Notebook on a two-helix minibinder against an HPr domain

The target was an HPr domain-containing protein from Bacillaceae, or one domain of it. HPr proteins are best known as phosphate carriers in bacterial sugar uptake.

Target sequence: MQKYEIGSSELSIQKQITLPQLMCIAQYAKNFNGTIKLVRNTQEINVKDISSLTAFFLTLGTDAHVKVLVKGENAQGAIEQIETICLTENTELTPSMS

The site was largely greasy. L19, P20 and M23 lay on one target helix, and I50, A55 and L58 were helical too. Among them sat the small polar residues S51, S52, T54 and T59, with the acid D49 in a loop at the edge. The loop residues P95 and M97 added more greasy surface.

The binder was a 67-residue minibinder that met this site with two helices.

Starting sequence: SKEDLEKAIKEAKKELDEIFDEGFEEMESKKGLSPEEMQKIFDKLERKMEPIAKRLREAAEELKKNN

The predicted pose of the binder on its target:
């Protein structure tokens, strides 16, 4: 049985998340051995689904708080990566699609 | 109502699935995309998403008014 971790963190979104950031989040989650979810009051979505992820952020607006929930191998590393993508300016992010 | 927002999200997801499938095919068909070429694809996707974003924002605002 693989090592199983549970982690959570709160992320403050002060600027609208860009499409490259969304794609990087979804791509990371596809390669992650576990589950990454974003949660806000009325919504909970799995970030592997780019359409769900996009709809989540489109309804969120700006200046909002989002909870990151991770279950799986190296949950803290996944939380840190999601936070880094969300805080990184879009000019340095290039999603790897293949 | 809450049900209206959930319905709008489900419809938006279907539309977004089609938009992203198209965009991913374009990205995969071209190896070594320059940053400028990639930005043009992103701009096209964002333009297609704009009416969806407007509908979702309006539905979310309608729900907030009732709180």
């Amino acid at each position: 049985m693989q090592k199983y971790e549970i982690g959570s963190s709160e992320l403050s979104i002060q600027k609208q998340i860009t499409l490259p950031q969304l794609m990087c989040i979804a791509q990371y989650a596809k390669n992650f051995n576990g589950t990454i979810k974003l949660v806000r009051n009325t919504q909970e979505i799995n970030v592997k689904d780019i359409s769900s992820l996009t709809a989540f952020f489109l309804t969120l607006g700006t200046d909002a708080h989002v909870k990151v929930l991770v279950k799986g191998e190296n949950a803290q590393g996944a939380i840190e990566q999601i936070e880094t993508i969300c805080l990184t300016e879009n000019t340095e992010l290039t999603p790897s699609m293949s | 109502s809450k049900e209206d927002l959930e319905k709008a999200i489900k419809e938006a997801k279907k539309e977004l699935d089609e938009i992203f499938d198209e965009g991913f095919e374009e990205m995969e068909s071209k190896k070594g995309l320059s940053p400028e070429e990639m930005q043009k694809i992103f701009d096209k996707l964002e333009r297609k998403m704009e009416p969806i974003a407007k509908r979702l924002r309006e539905a979310a605002e309608e729900l907030k008014k009732n709180n």

Structures and outcomes alike were computed, the outcomes from scores of the modelled interface, and nothing was measured in the laboratory. Each design below was compared with the working design, meaning the best one so far.

The first design carried the substitutions L16T and E28N. The predicted effect was strongly negative, and the working design stayed as it was. L16, on the binder's first helix, had lain against the target's S51, T54 and A55, while E28 had no steady contact. The model could no longer place the binder with confidence, so the new contacts cannot be read. Threonine is smaller and more polar than leucine, which may have cost greasy contact, but E28N could have contributed.

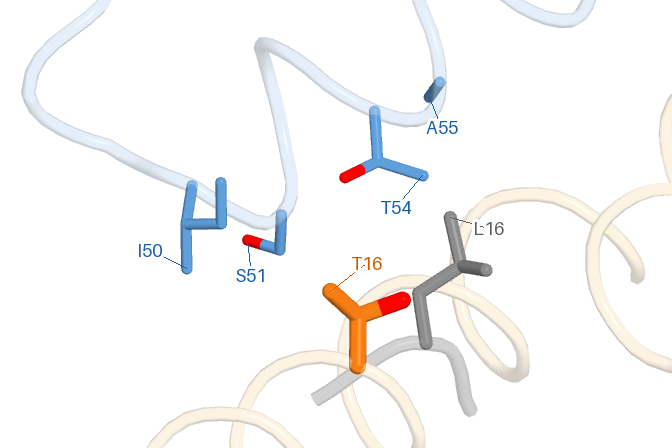
L16T with the old side chain in gray, the new one in orange and the target's I50, S51, T54 and A55 in blue. Throughout, dashed lines are the polar contacts of just the one model drawn; some don't hold up in repeat predictions, and the text doesn't count them.

L16A and F42M came next, together. Computed binding went down by a large margin, so neither was kept. F42, on the second helix, had packed against the target's P20, M23 and P95. Again no reliable placement came out. Alanine leaves much less greasy surface than leucine, a likely part of the loss, though the pair cannot show how methionine alone would have done at 42.

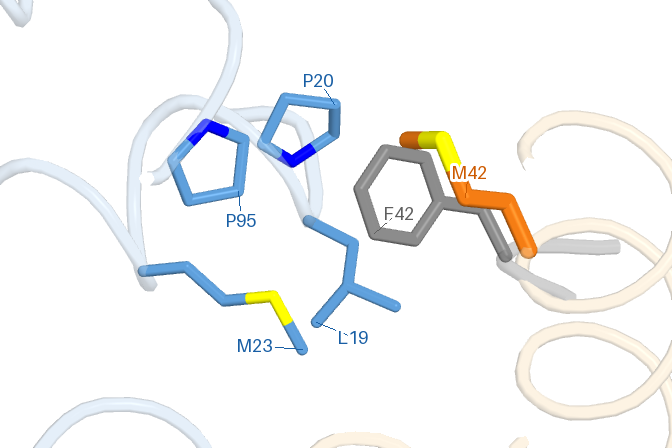
F42M laid onto the earlier design's pose, with the target's L19, P20, M23 and P95.

Another design paired D4E with L5A, near the start of the first helix. It was expected to be a weaker binder, and the working design stood. Neither position touched the target steadily before or after. The changes appeared elsewhere: K13 lost its salt bridge with the target's D49, D17 lost its backbone hydrogen bond to S51, and F20 no longer packed on S51. Those losses fit the result, but the contacts do not show how the two substitutions caused them.

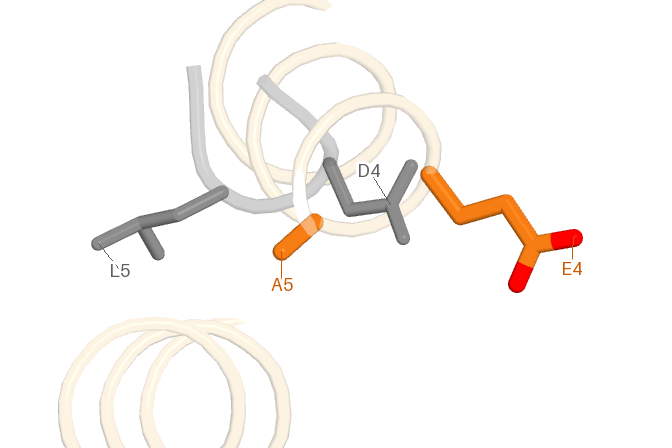
D4E and L5A, with the old binder laid onto the new pose and no target residue close enough to be drawn.

F24V and E28D were then made together. The design came out far behind in the prediction and was dropped. F24, on the first helix, had packed on the target's M23 and I50, and E28 still had no steady partner. With no trustworthy pose, the new contacts stayed unknown. Valine is smaller than phenylalanine and has no ring, so it may have filled the site less well; the share owed to E28D is unknown.

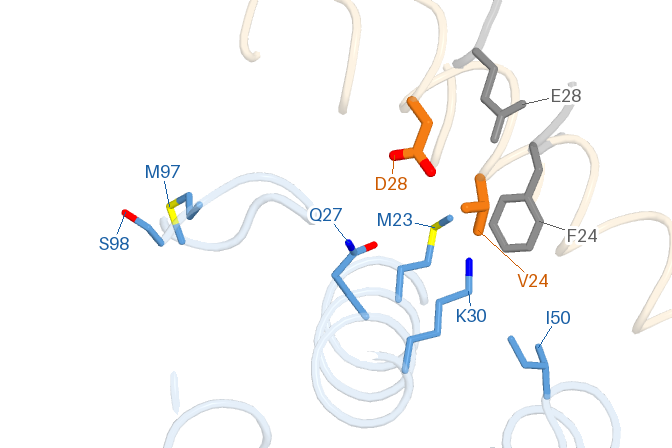
F24V and E28D beside the target's M23, Q27, K30, I50, M97 and S98.

The same phenylalanine changed again in F24S, alongside R57Y on the second helix. Predicted affinity decreased, and the working design was retained. S24 held no steady contact with the target, where F24 had covered M23 and I50. R57 had only brushed the target's L58, and Y57 did not hold even that. Serine is small and polar, a probable reason for the lost greasy contact, although both positions had changed.

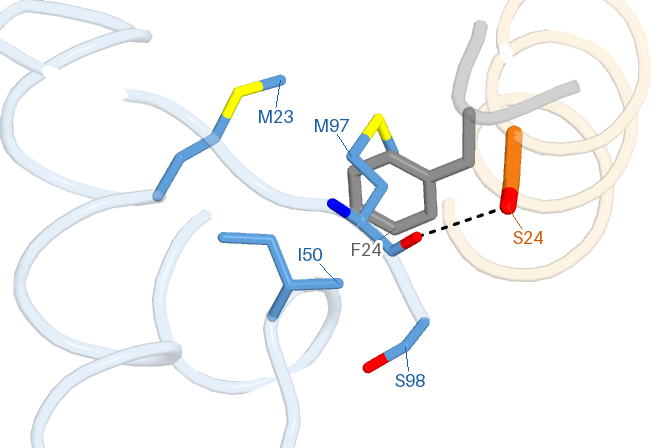
F24S beside the target's M23, I50, M97 and S98.

K2E and K64R followed, at opposite ends of the binder. The predicted effect was positive, and both were carried forward. K2 had no steady contact and E2 gained none. K64, near the end of the second helix, had also been free of the target, whereas R64 lightly touched T59 and G61. Arginine keeps lysine's positive charge on a larger head group, which may have helped it reach, but the pair leaves the credit unassigned.

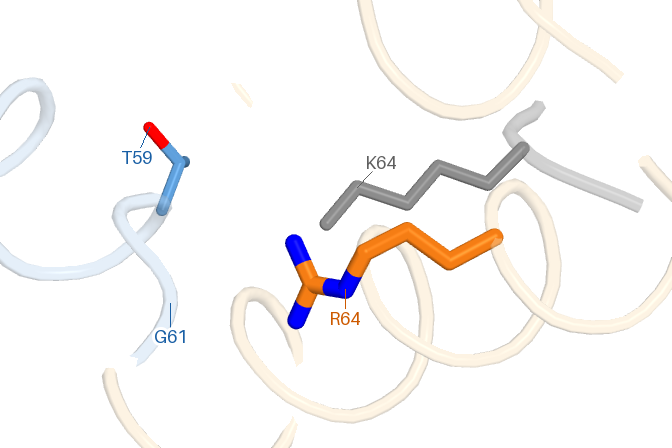
K64R beside the target's T59 and G61.

Two neighbors on the second helix changed in L45F and E46F. Computed binding fell sharply, and the working design remained the same. L45 and E46 had both packed on the target's L19, and both phenylalanines still did. The listed contacts therefore do not explain the drop. Two large rings may have crowded the spot, but that is only a guess.

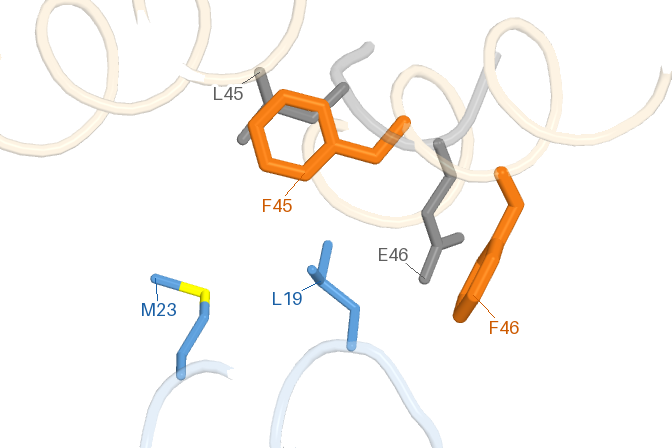
L45F and E46F beside the target's L19 and M23.

D17E and L56S were combined in the next design. It was expected to be a much weaker binder and was set aside. D17, on the first helix, had made two hydrogen bonds to the target's S51, one from its backbone and one from its side chain, despite sitting near the like-charged D49. E17 only grazed S51. On the second helix, S56 kept L58 and T59 but lost A55. New contacts arose elsewhere, including a hydrogen bond from K13 to S52 and a salt bridge from R64 to D63, yet they did not make up the difference. Glutamate keeps the charge but is longer, so it may not have suited the place D17 held.

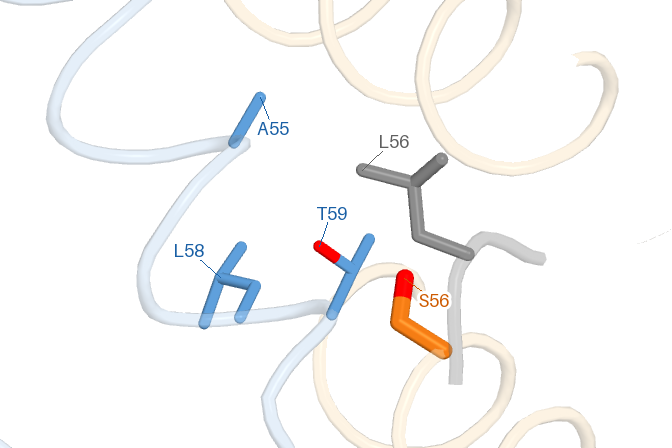
L56S beside the target's A55, L58 and T59.

D17E returned, this time with L56A. Predicted affinity again decreased by a large margin, and the working design was unchanged. The old contacts were the same: D17 with S51, and L56 with A55, L58 and T59. Here the model gave no dependable pose to compare. Alanine, like serine, is much smaller than leucine, so lost greasy contact at 56 is a plausible factor, but neither design separated it from D17E.

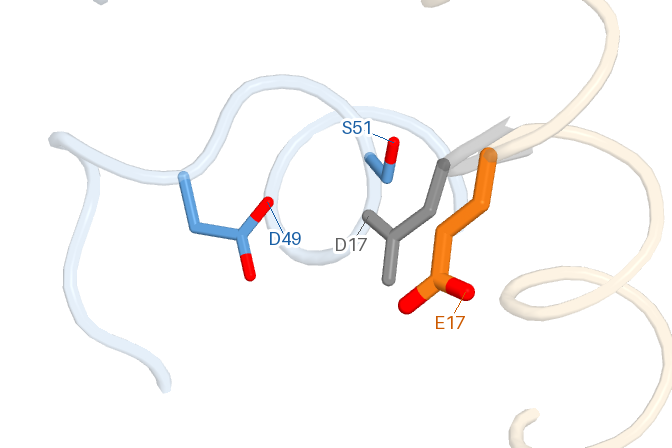
D17E beside the target's D49 and S51.

F42I and D43R sat side by side on the second helix. The design came out ahead in the prediction and became the working design. F42 had by then been packing on the target's L19 and M23; I42 packed on P20 and P95 instead. F24 lost its contact with M23, and position 43 touched nothing steadily in either form. Isoleucine is smaller than phenylalanine but still greasy, which may have suited the prolines. D43R could also have contributed.

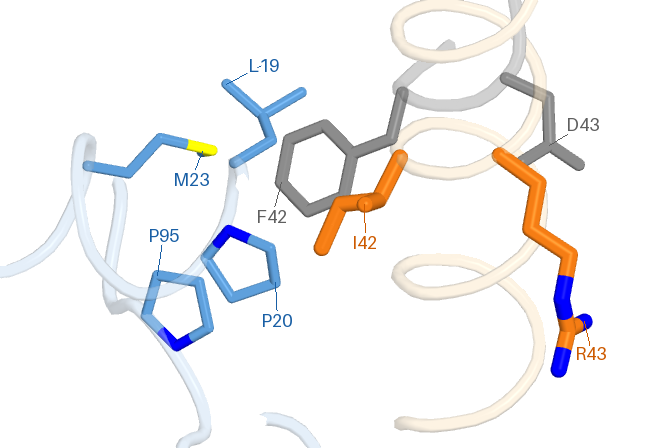
F42I and D43R beside the target's L19, P20, M23 and P95.

L16P and R64E made up the following design. The predicted effect was severely negative, so the working design held. L16 had been packing on S51 and T54, and R64 had come to make a side-chain hydrogen bond to the backbone of T59. No confident placement was left to inspect. Proline fits poorly within a helix and is a likely culprit, but R64E also reversed a charge.

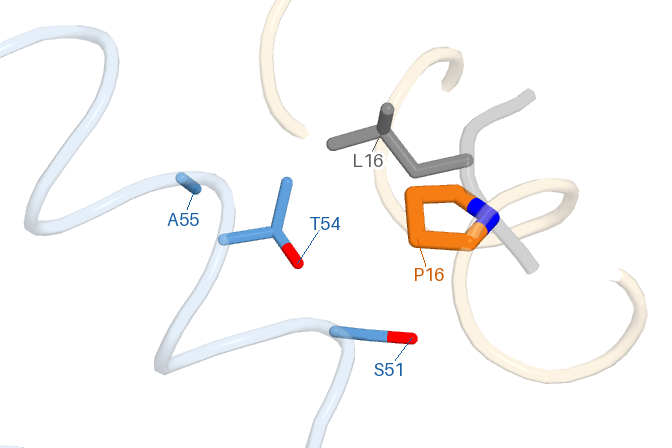
L16P beside the target's S51, T54 and A55.

M38Y and L45A, both on the second helix, were tried together. Computed binding went down, and neither was adopted. Y38 gained plenty, packing on the target's M23, T94 and P95 where M38 had only skimmed M97. A45, however, kept just a faint touch on L19, and R64 lost its hydrogen bond to T59. The smaller alanine probably gave up useful greasy contact, and the tyrosine's gains did not offset the whole.

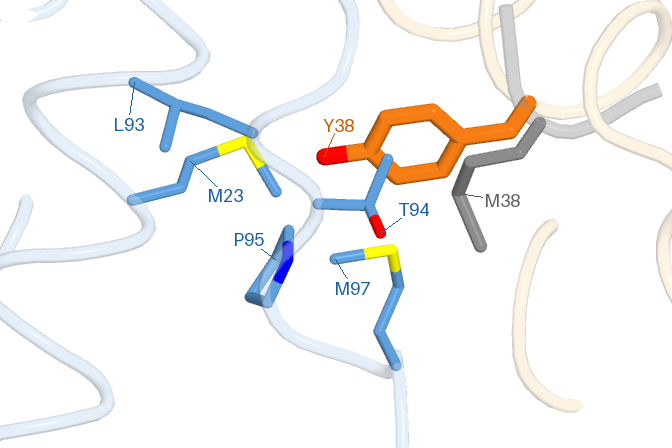
M38Y beside the target's M23, L93, T94, P95 and M97.

F24Y was paired with A60G. The prediction barely moved, and the working design was kept. Y24 packed on M23, where F24 had packed on I50. G60, on the second helix, touched T59 more lightly than A60 had, and K13 lost its contact with S52. Tyrosine keeps an aromatic ring, which may be why this change was tolerated better than valine or serine, though the partner substitutions differed.

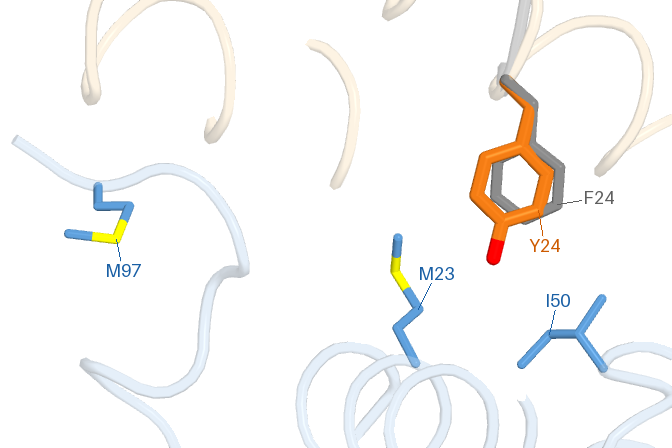
F24Y beside the target's M23, I50 and M97.

Q39R and L63Y, both on the second helix, came next. This was expected to be a stronger binder, and both substitutions were carried forward. Neither position had a steady contact with the target before or after, so the contacts offer no explanation, and the pair cannot be split.

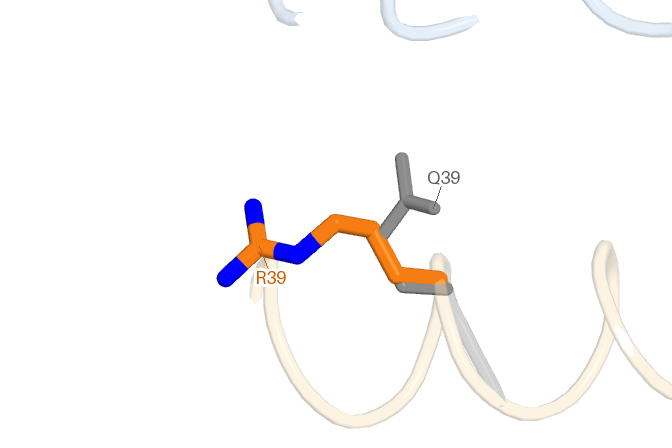
Q39R, with no target residue close enough to be drawn.

K13T and A60L were then introduced. The design fell behind in the prediction, and the working design stayed in place. K13 had packed on the target's S52; T13 packed on S51 instead. L60 still packed on T59, and L16 gained A55, but L56 lost A55 and R64 lost its hydrogen bond to T59. Threonine is shorter than lysine and uncharged, which may have mattered near the acidic D49, though A60L is an equally open suspect.

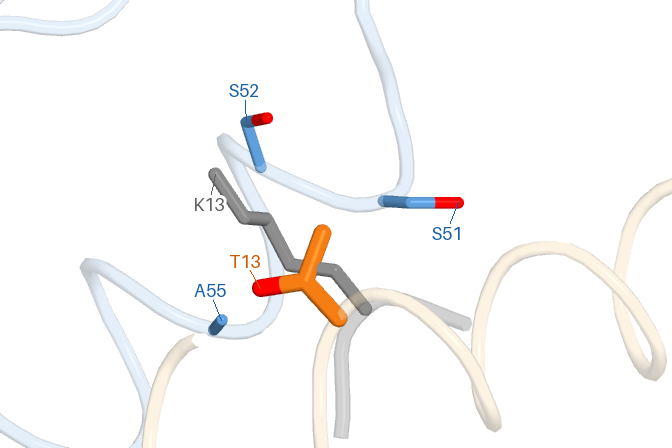
K13T beside the target's S51, S52 and A55.

K13Q and R64L formed another pair. Predicted affinity decreased, and neither was kept. Q13 still packed on S52, and L16 again gained A55. L64, however, had no steady contact, so the hydrogen bond to the backbone of T59 was gone. Leucine cannot make that bond with its side chain, a likely part of the loss, while K13Q also removed a positive charge.

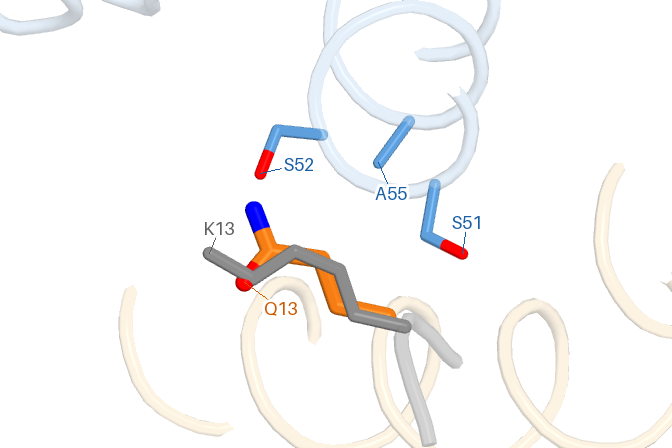
K13Q beside the target's S51, S52 and A55.

The best design overall was thus the one carrying K2E, K64R, F42I, D43R, Q39R and L63Y, and it was predicted to bind far better than the start.

Final sequence: SEEDLEKAIKEAKKELDEIFDEGFEEMESKKGLSPEEMRKIIRKLERKMEPIAKRLREAAEEYRKNN

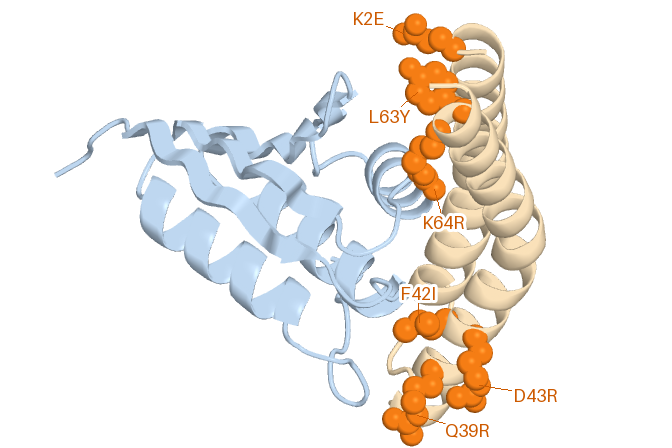
The whole final complex, with the target in pale blue, the binder in pale orange and the side chains that differ from the start as orange spheres.

What this target wants, as far as the predictions go, is a greasy two-helix face with a few well-placed polar contacts. On the first helix they favored leucine at 16: threonine, alanine and proline all went with large losses, each beside another substitution. They favored an aromatic residue at 24, where tyrosine roughly held level but valine and serine did not. D17 appeared worth keeping for its hydrogen bonds to S51, and K13 for its positive charge near D49, though neither was tested alone. F20 and M27 packed on the greasy surface and were never varied.

On the second helix, the predictions favored isoleucine at 42, packed by L19, P20 and P95, and leucine at 45 and 56, with the doubt that comes from paired changes. At 64, arginine, which reached the backbone of T59, looked better than lysine, glutamate or leucine. The things to avoid were shrinking the greasy side chains, adding bulk at 45 and 46 together, and giving up the positive charge at 64. The gains that came with positions 2, 39, 43 and 63 had no contact to explain them, so they are better treated as observations than as rules.